Nanobody design against a DUF3775 domain-containing protein

The starting design is a nanobody (VHH) of 118 residues that sits, mainly through CDR2 and CDR3, on a patch of helices and loops of a DUF3775 domain-containing protein from Rhodobacterales. Nothing here is measured: all structures and outcomes are computed predictions.

Target sequence: MLAISSDKIAEVIILARELDRAENELDGFVNQLTGEEQIALVAVFWIGRGSFDASELAEAQQTAAREATTPTASYLKGSPHLADHLESGMEALGLNPTDAEEDLL

Starting nanobody: EVQLQESGGGLVQAGGSLRLSCAASGSIFSGNAVGWYRQAPGKQREVVAVISSRGSTKYVDSVKGRFTISRDNAKNTVYLQMNSLKPEDTAVYYCNVRPLSFSKPDEWGKGTLVTVSS

Predicted starting complex, target first:
Amino acid sequence: MLAISSDKIAEVIILARELDRAENELDGFVNQLTGEEQIALVAVFWIGRGSFDASELAEAQQTAAREATTPTASYLKGSPHLADHLESGMEALGLNPTDAEEDLL
Amino acid sequence: EVQLQESGGGLVQAGGSLRLSCAASGSIFSGNAVGWYRQAPGKQREVVAVISSRGSTKYVDSVKGRFTISRDNAKNTVYLQMNSLKPEDTAVYYCNVRPLSFSKPDEWGKGTLVTVSS
Repeated sequence: MLAISSDKIAEVIILARELDRAENELDGFVNQLTGEEQIALVAVFWIGRGSFDASELAEAQQTAAREATTPTASYLKGSPHLADHLESGMEALGLNPTDAEEDLL
Repeated sequence: EVQLQESGGGLVQAGGSLRLSCAASGSIFSGNAVGWYRQAPGKQREVVAVISSRGSTKYVDSVKGRFTISRDNAKNTVYLQMNSLKPEDTAVYYCNVRPLSFSKPDEWGKGTLVTVSS
């Protein structure tokens, strides 16, 4: 069960693609997420970059909870290709990132 | 402290095979995904294959059916078996480890050159 909605993942994607001018908005958005939502967001990112398969979502979330040694917003901002990996992770989990992003624009 | 060392590159005729190895000093591969990337002259570095910590694999379409990524965690080594090589496979091949720690950066090897002649 994924604790974060597709709409919230899509919001992070949109902000990440505009990071030069939306860094504070990305920080604020991620920091307002619950701990479970932040863990789920990292798991989606890790699935998208190939660190876990989509069938391993529960393990990815358990690992993210264990390894969360810095703020999630700081980790994600420092991660290359964040937006692309989040989109790929959503697709691997059977979510439609394009539809979620269009609903927000 | 952690070093990744690629080997197995070289000059090969089109249609030939090469096996690349990526060895690590330590257990960095255990629990982490490992990727092979390549960069041809004048091109951006591109992903070729990724293997997850549990052995799930993904490949770029242009190498599916020809290349196989595998891992031997006991030997701290990841392999790329490249069959049916084409001149367009000519590139410097790099291995990469993506740690799950929020505070550790990706680790990259120095690369090994593969040249495929026609």

Numbering is sequential along each chain and follows no antibody scheme. In CDR3, binder F102 lies among target V42, W46, E67, A68, T70 and Y75, while binder L100 rests on target W46, F52 and T63. Binder R98 leans on target R49 and hydrogen bonds to its backbone, and the backbone of binder P99 also bonds to that arginine. In CDR2, binder V50 covers target G50, and binder R54 forms salt bridges with target E56 and E59. In CDR1, binder A33 touches target S51. Each round makes replacements in the parent, the best nanobody so far.

Round 1, P99Q+S101L, scores below the parent. In the parent, binder P99 bonds to target R49 through its backbone, and binder S101 only grazes target E67 and Y75. The variant cannot be placed reliably on the target, so its contacts offer no explanation, and neither replacement is kept.

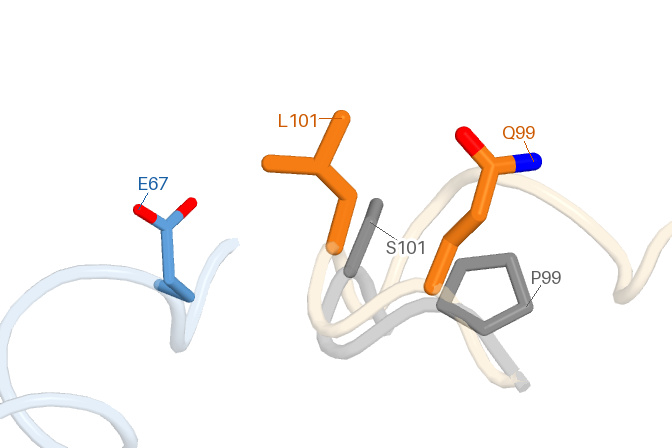
P99Q+S101L near target E67, with old side chains in gray, new ones in orange and the target in blue. Here and below, any dashes link polar atoms that lie close in one sampled model; the discussion ignores those that don't recur across predictions.

Round 2, K58I, is predicted to be beneficial. In CDR2, binder K58 hardly reaches target I47, whereas I58 settles against target G50, and binder framework residue Y37 gains contact with target H81. Glycine leaves the target backbone exposed, and a branched hydrocarbon side chain probably covers it better than a flexible, charged one. This design becomes the parent.

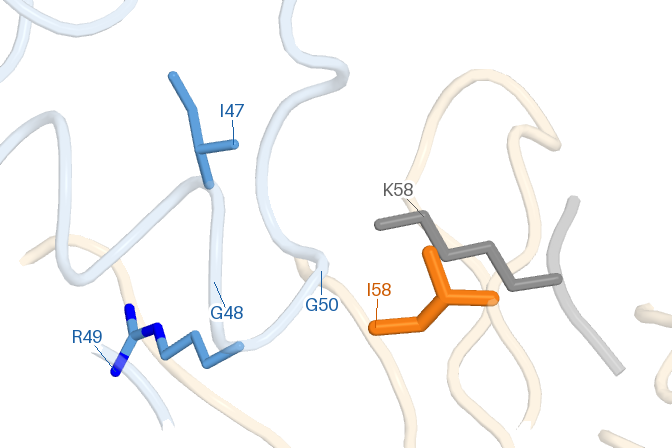
K58I beside target I47, G48, R49 and G50.

In round 3, R98Q+P99S, computed binding goes up sharply. Binder Q98 keeps the arginine's packing and hydrogen bond with target R49 and adds a bond to target S51, while binder S99 preserves the backbone bond to target R49. Elsewhere, binder R45 meets target H81, binder V47 meets target H85, and binder D106 forms a salt bridge with target R49. Removing a bulky arginine from beside another may help, as may freeing the loop from proline, but the effects cannot be separated. Both replacements are carried forward.

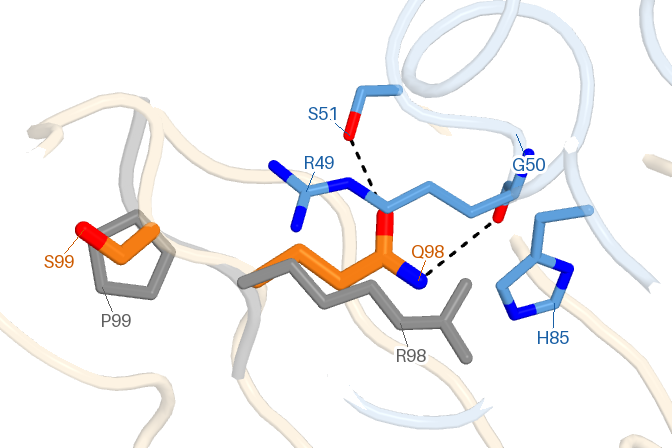
R98Q+P99S with target R49, G50, S51 and H85.

Round 4, F102T, is predicted to be strongly deleterious. The phenylalanine lies against target V42, W46, E67, A68 and Y75, and of this packing the threonine keeps only Y75. It hydrogen bonds instead to the backbone of target E67, T69 and T70. Binder S103 also gains a bond to target T69, while binder R45 leaves target H81. The new polar contacts apparently cannot repay the cost of emptying a largely hydrophobic pocket, and the parent stays.

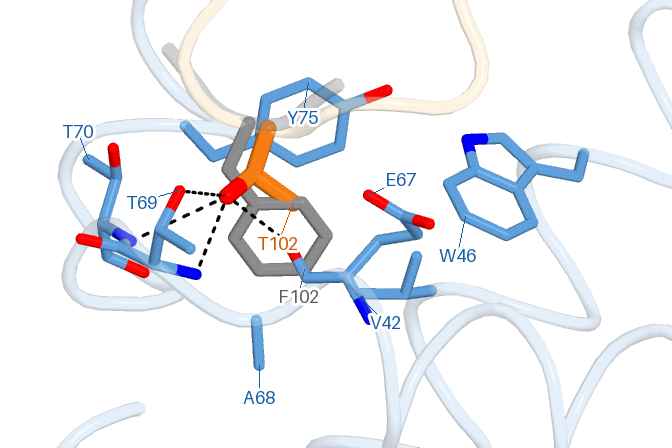
F102T among target V42, W46, E67, A68, T69, T70 and Y75.

Round 5, R54Y+F102M, scores far below the parent and is dropped. Tyrosine removes the charge that pairs with target E56 and E59, and methionine removes the ring lying against target W46 and Y75. Either loss could matter, but there is no dependable model of the complex to show what takes their place.

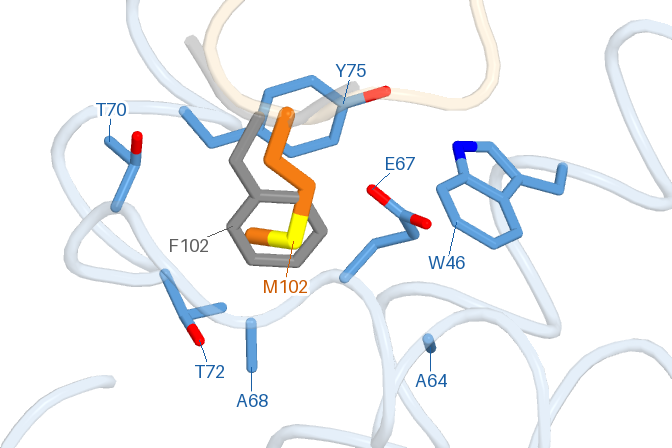
F102M with surrounding target residues, including W46, E67, A68 and Y75.

Round 6, L100W, is predicted to be severely damaging. Binder L100 fits against target W46 and F52 in the parent, and with tryptophan the nanobody finds no convincing position. A likely reading is that the indole is too large for the space beside these aromatic residues. Leucine is retained.

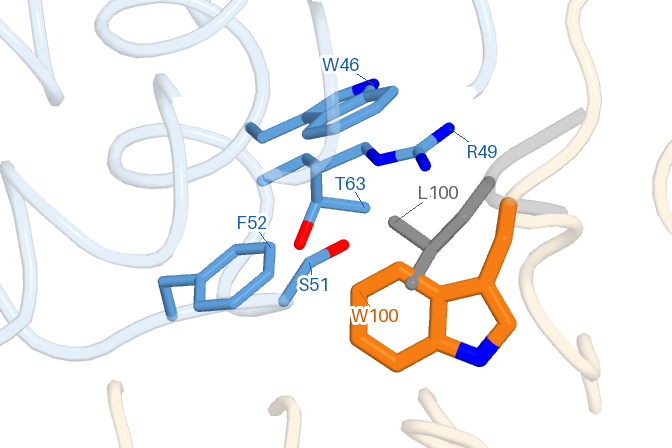
L100W near target W46, R49, S51, F52 and T63.

With V50N+F102Y in round 7, computed binding goes down steeply. Binder V50 rests on target R49 and G50, whereas N50 hydrogen bonds to their backbone and packs only against the glycine. Binder Y102 has the same neighbors as the phenylalanine, and binder R45 loses target H81. Burying an amide or a hydroxyl where a nonpolar group sat may be costly, though the contacts do not say which is responsible. Neither replacement is kept.

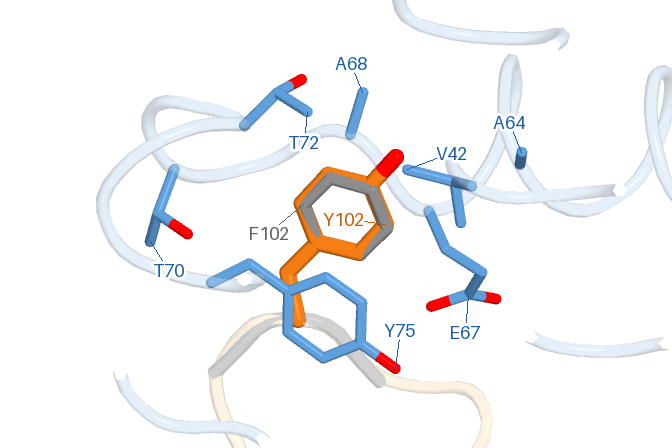
F102Y among target residues including V42, E67, A68 and Y75.

Round 8, S56T+F102I, is predicted to be very harmful. Binder S56 in CDR2 only brushes target D53, while binder F102 fills the pocket by target V42, W46 and Y75. The variant's placement is uncertain. Loss of the ring is the likelier cause, given round 4, but this pair does not isolate it. The parent is unchanged.

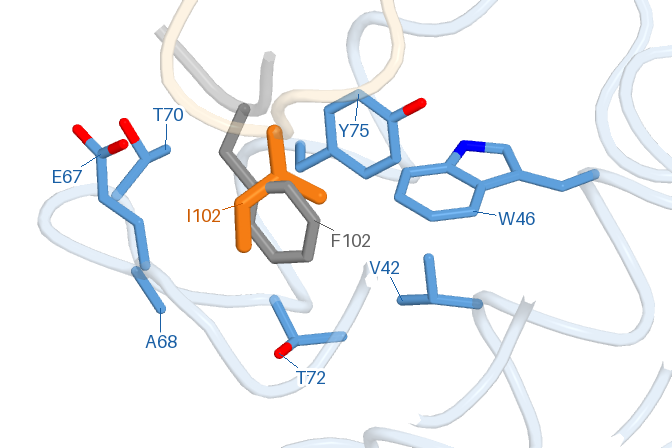
F102I with target V42, W46, E67, A68, T70, T72 and Y75.

Round 9, S99N+L100F, scores far below the parent. Binder N99 keeps the backbone bond to target R49, and binder F100 reaches target S51 and T63 as well as W46 and F52. Binder F102 gains packing and a backbone bond with target T70, but binder Q98 loses its bond to the backbone of target R49. The larger residues may shift CDR3, so that it touches more of the target yet fits less well. The pair is discarded.

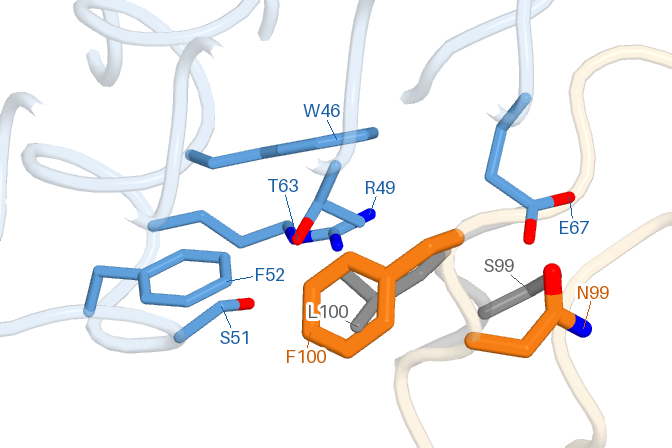
S99N+L100F beside target W46, R49, S51, F52, T63 and E67.

Round 10, S99G+D106E, is predicted to be highly deleterious. Binder G99 retains the backbone bond to target R49, and binder E106 retains the salt bridge to it while reaching target P80. Binder F102 picks up target T70, and binder Q98 again loses its bond to the target R49 backbone. These modest changes hardly explain so large a drop, though glycine may loosen the loop or the longer acid may displace it. The parent stands.

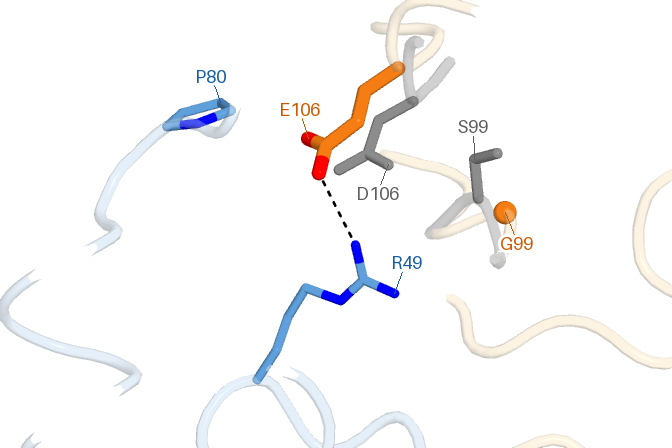
S99G+D106E with target R49 and P80.

In round 11, I58Y+Q98E, computed binding goes far down, and both replacements are left behind. In the parent, binder I58 covers target G50 and binder Q98 bonds to target R49 and S51. No reliable complex emerges for the variant. Glutamate might seem suited to a neighboring arginine, but it cannot donate a hydrogen bond as glutamine does. The tyrosine could equally be too bulky for its site.

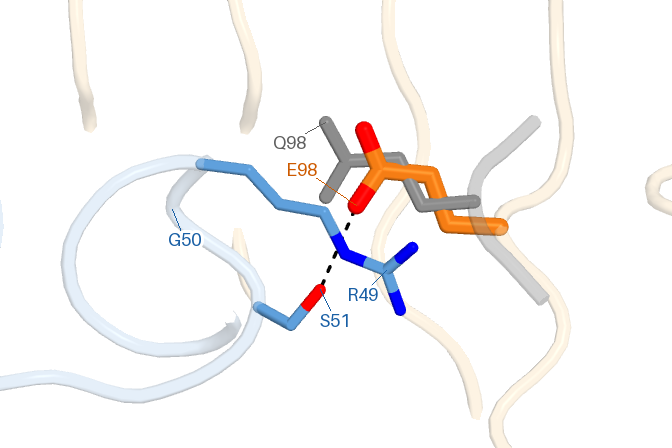
Q98E next to target R49, G50 and S51.

Round 12, Q98K+S101D, is predicted to be advantageous. Binder K98 still lies along target R49 but lacks the glutamine's hydrogen bonds. Binder S101 makes only glancing contact with target E67 and Y75, whereas D101 puts a negative charge near that glutamate. Binder R54 also stops packing against target E56, though its salt bridges remain. Lost bonds and neighboring like charges would normally count against a design, so the contacts do not explain the gain. The variant becomes the parent.

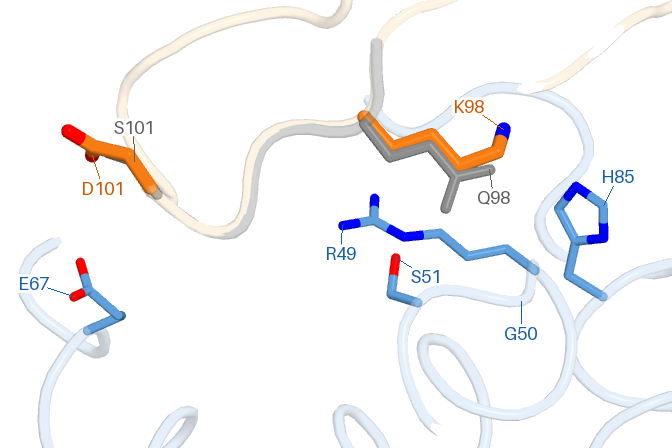
Q98K+S101D with target R49, G50, S51, E67 and H85.

Round 13, L100N+D101T, is predicted to be very damaging. Where binder L100 sits firmly on target W46 and F52, N100 only skims target W46 and E67. Binder T101 removes the like charge near target E67 and makes little contact of its own. The lost hydrophobic packing is the more plausible cause, although the threonine may contribute. The parent is retained.

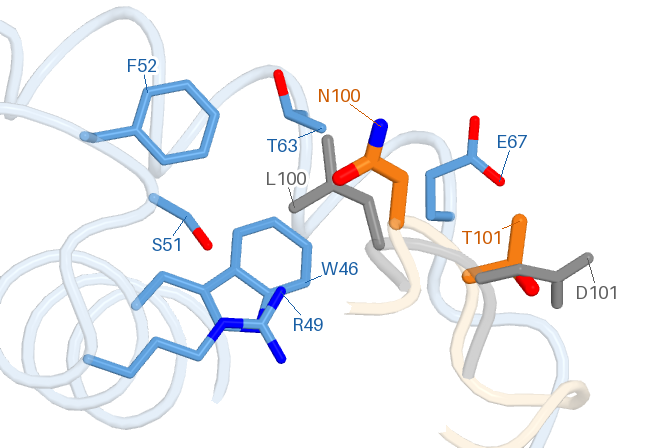
L100N+D101T near target W46, F52, T63 and E67.

Round 14, I58K+K98R, scores far below the parent and is not kept. It restores the starting residues where binder I58 covers target G50 and binder K98 lies on target R49, and the resulting complex is too uncertain to read. The drop agrees with the preference for isoleucine in round 2, but the arginine's share is unknown.

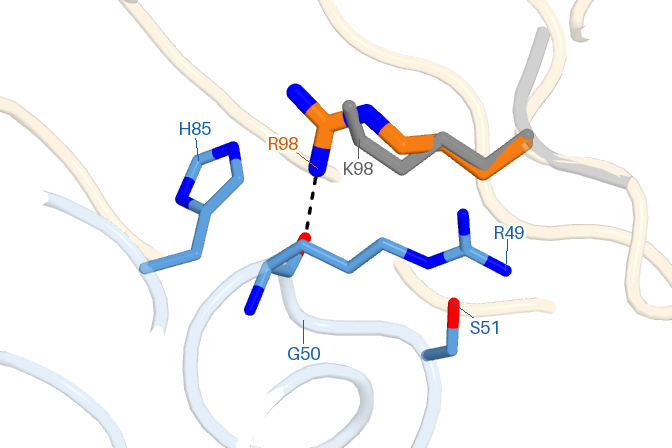
K98R beside target R49, G50, S51 and H85.

Round 15, R54K+S99Y, is predicted to be helpful. Binder K54 keeps the salt bridges with target E56 and E59, and binder Y99 keeps the backbone bond to target R49. The visible gain lies next door, where binder L100 now reaches target T63. This suggests a small reseating of CDR3, which cannot be credited to either replacement alone. Both pass into the parent.

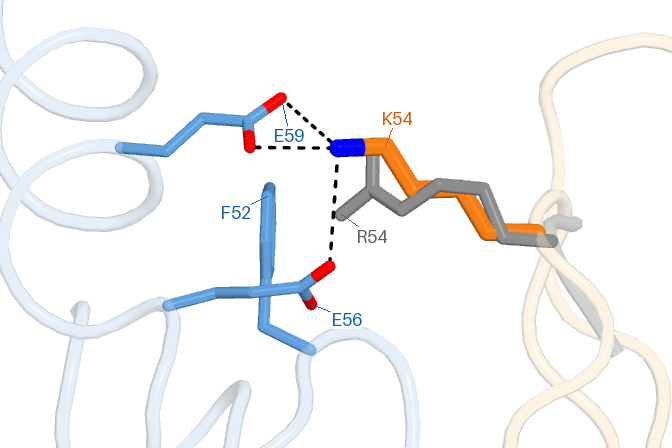
R54K with target F52, E56 and E59.

Round 16, S56G, is predicted to be roughly neutral. Binder S56 has only a faint contact with target D53, and glycine makes no consistent contact at all. This side chain seems to contribute little at the edge of the interface, and the parent keeps its serine.

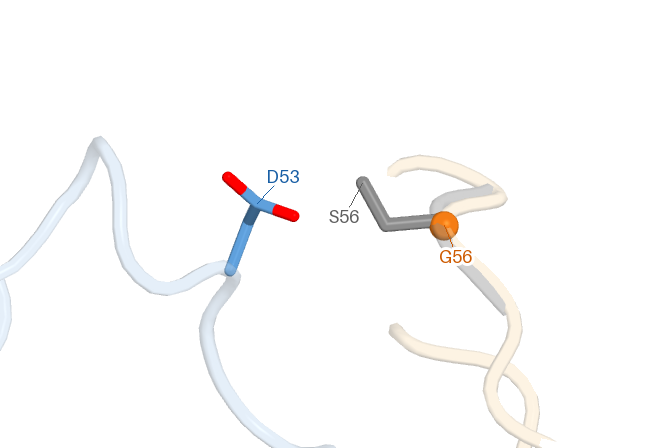
S56G near target D53.

In round 17, D106V, computed binding goes down a long way. Valine still touches target P80, as the aspartate does in this parent, but cannot form the salt bridge with target R49. Binder Y37 also loses its packing and hydrogen bond with target H85, and binder R45 loses its bond to target H81. The salt bridge probably helps hold the framework face against the target, and the aspartate stays.

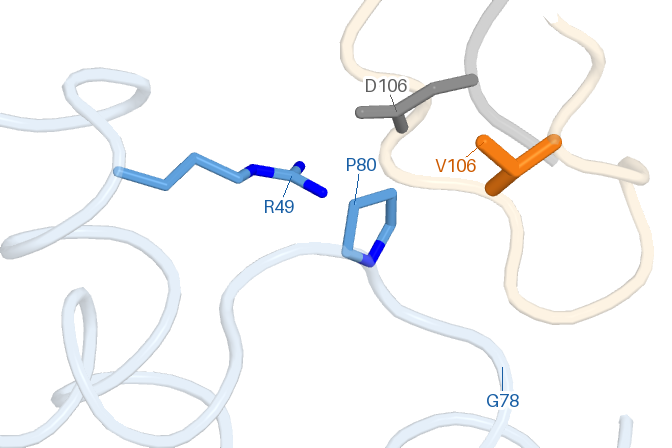
D106V with target R49, G78 and P80.

The best design overall is the one from round 15, which differs from the start by R54K+K58I+R98K+P99Y+S101D. It scores far above the starting nanobody, and its interface is predicted with confidence.

Final nanobody: EVQLQESGGGLVQAGGSLRLSCAASGSIFSGNAVGWYRQAPGKQREVVAVISSKGSTIYVDSVKGRFTISRDNAKNTVYLQMNSLKPEDTAVYYCNVKYLDFSKPDEWGKGTLVTVSS

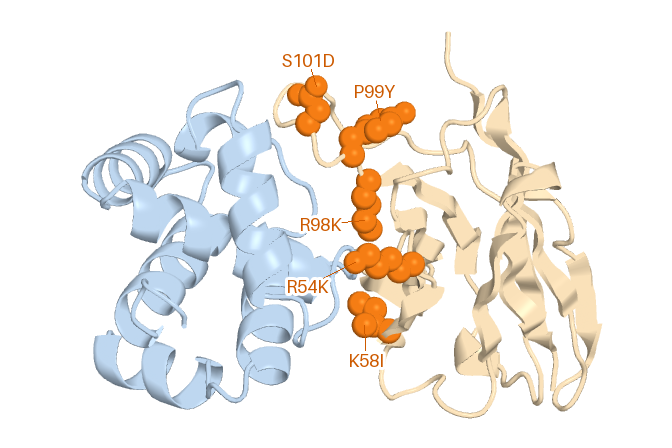
The whole final complex, with the target in pale blue, the binder in pale orange and side chains that differ from the start as orange spheres.

Against this target, the predictions favor a closely fitted hydrophobic center in CDR3, with binder F102 in the pocket by target V42, W46 and Y75 and binder L100 on target W46, F52 and T63. Every variant that changes either residue scores far lower. F102T and L100W do so alone, which argues against a small polar residue at the first site and a much larger one at the second.

Around that center, the predictions favor aspartate at binder 106 to pair with target R49, and isoleucine over lysine at binder 58 to cover target G50. The best design also keeps nonpolar binder V50 on that glycine, a positive charge at binder 54 facing target E56 and E59, and binder framework residues Y37, R45, V47 and W108 against the patch formed by target P80, H81 and H85.

Preferences at binder 98, 99 and 101 are less certain because they come from paired replacements. Glutamine and lysine at 98, serine and tyrosine at 99, and aspartate at 101 all appear in improved designs, with 99 bonding through its backbone. Binder 56 accepts serine or glycine. The moves to avoid, according to the predictions, are removing the charge at binder 106 and giving up well-fitted nonpolar packing for extra hydrogen bonds or bulk.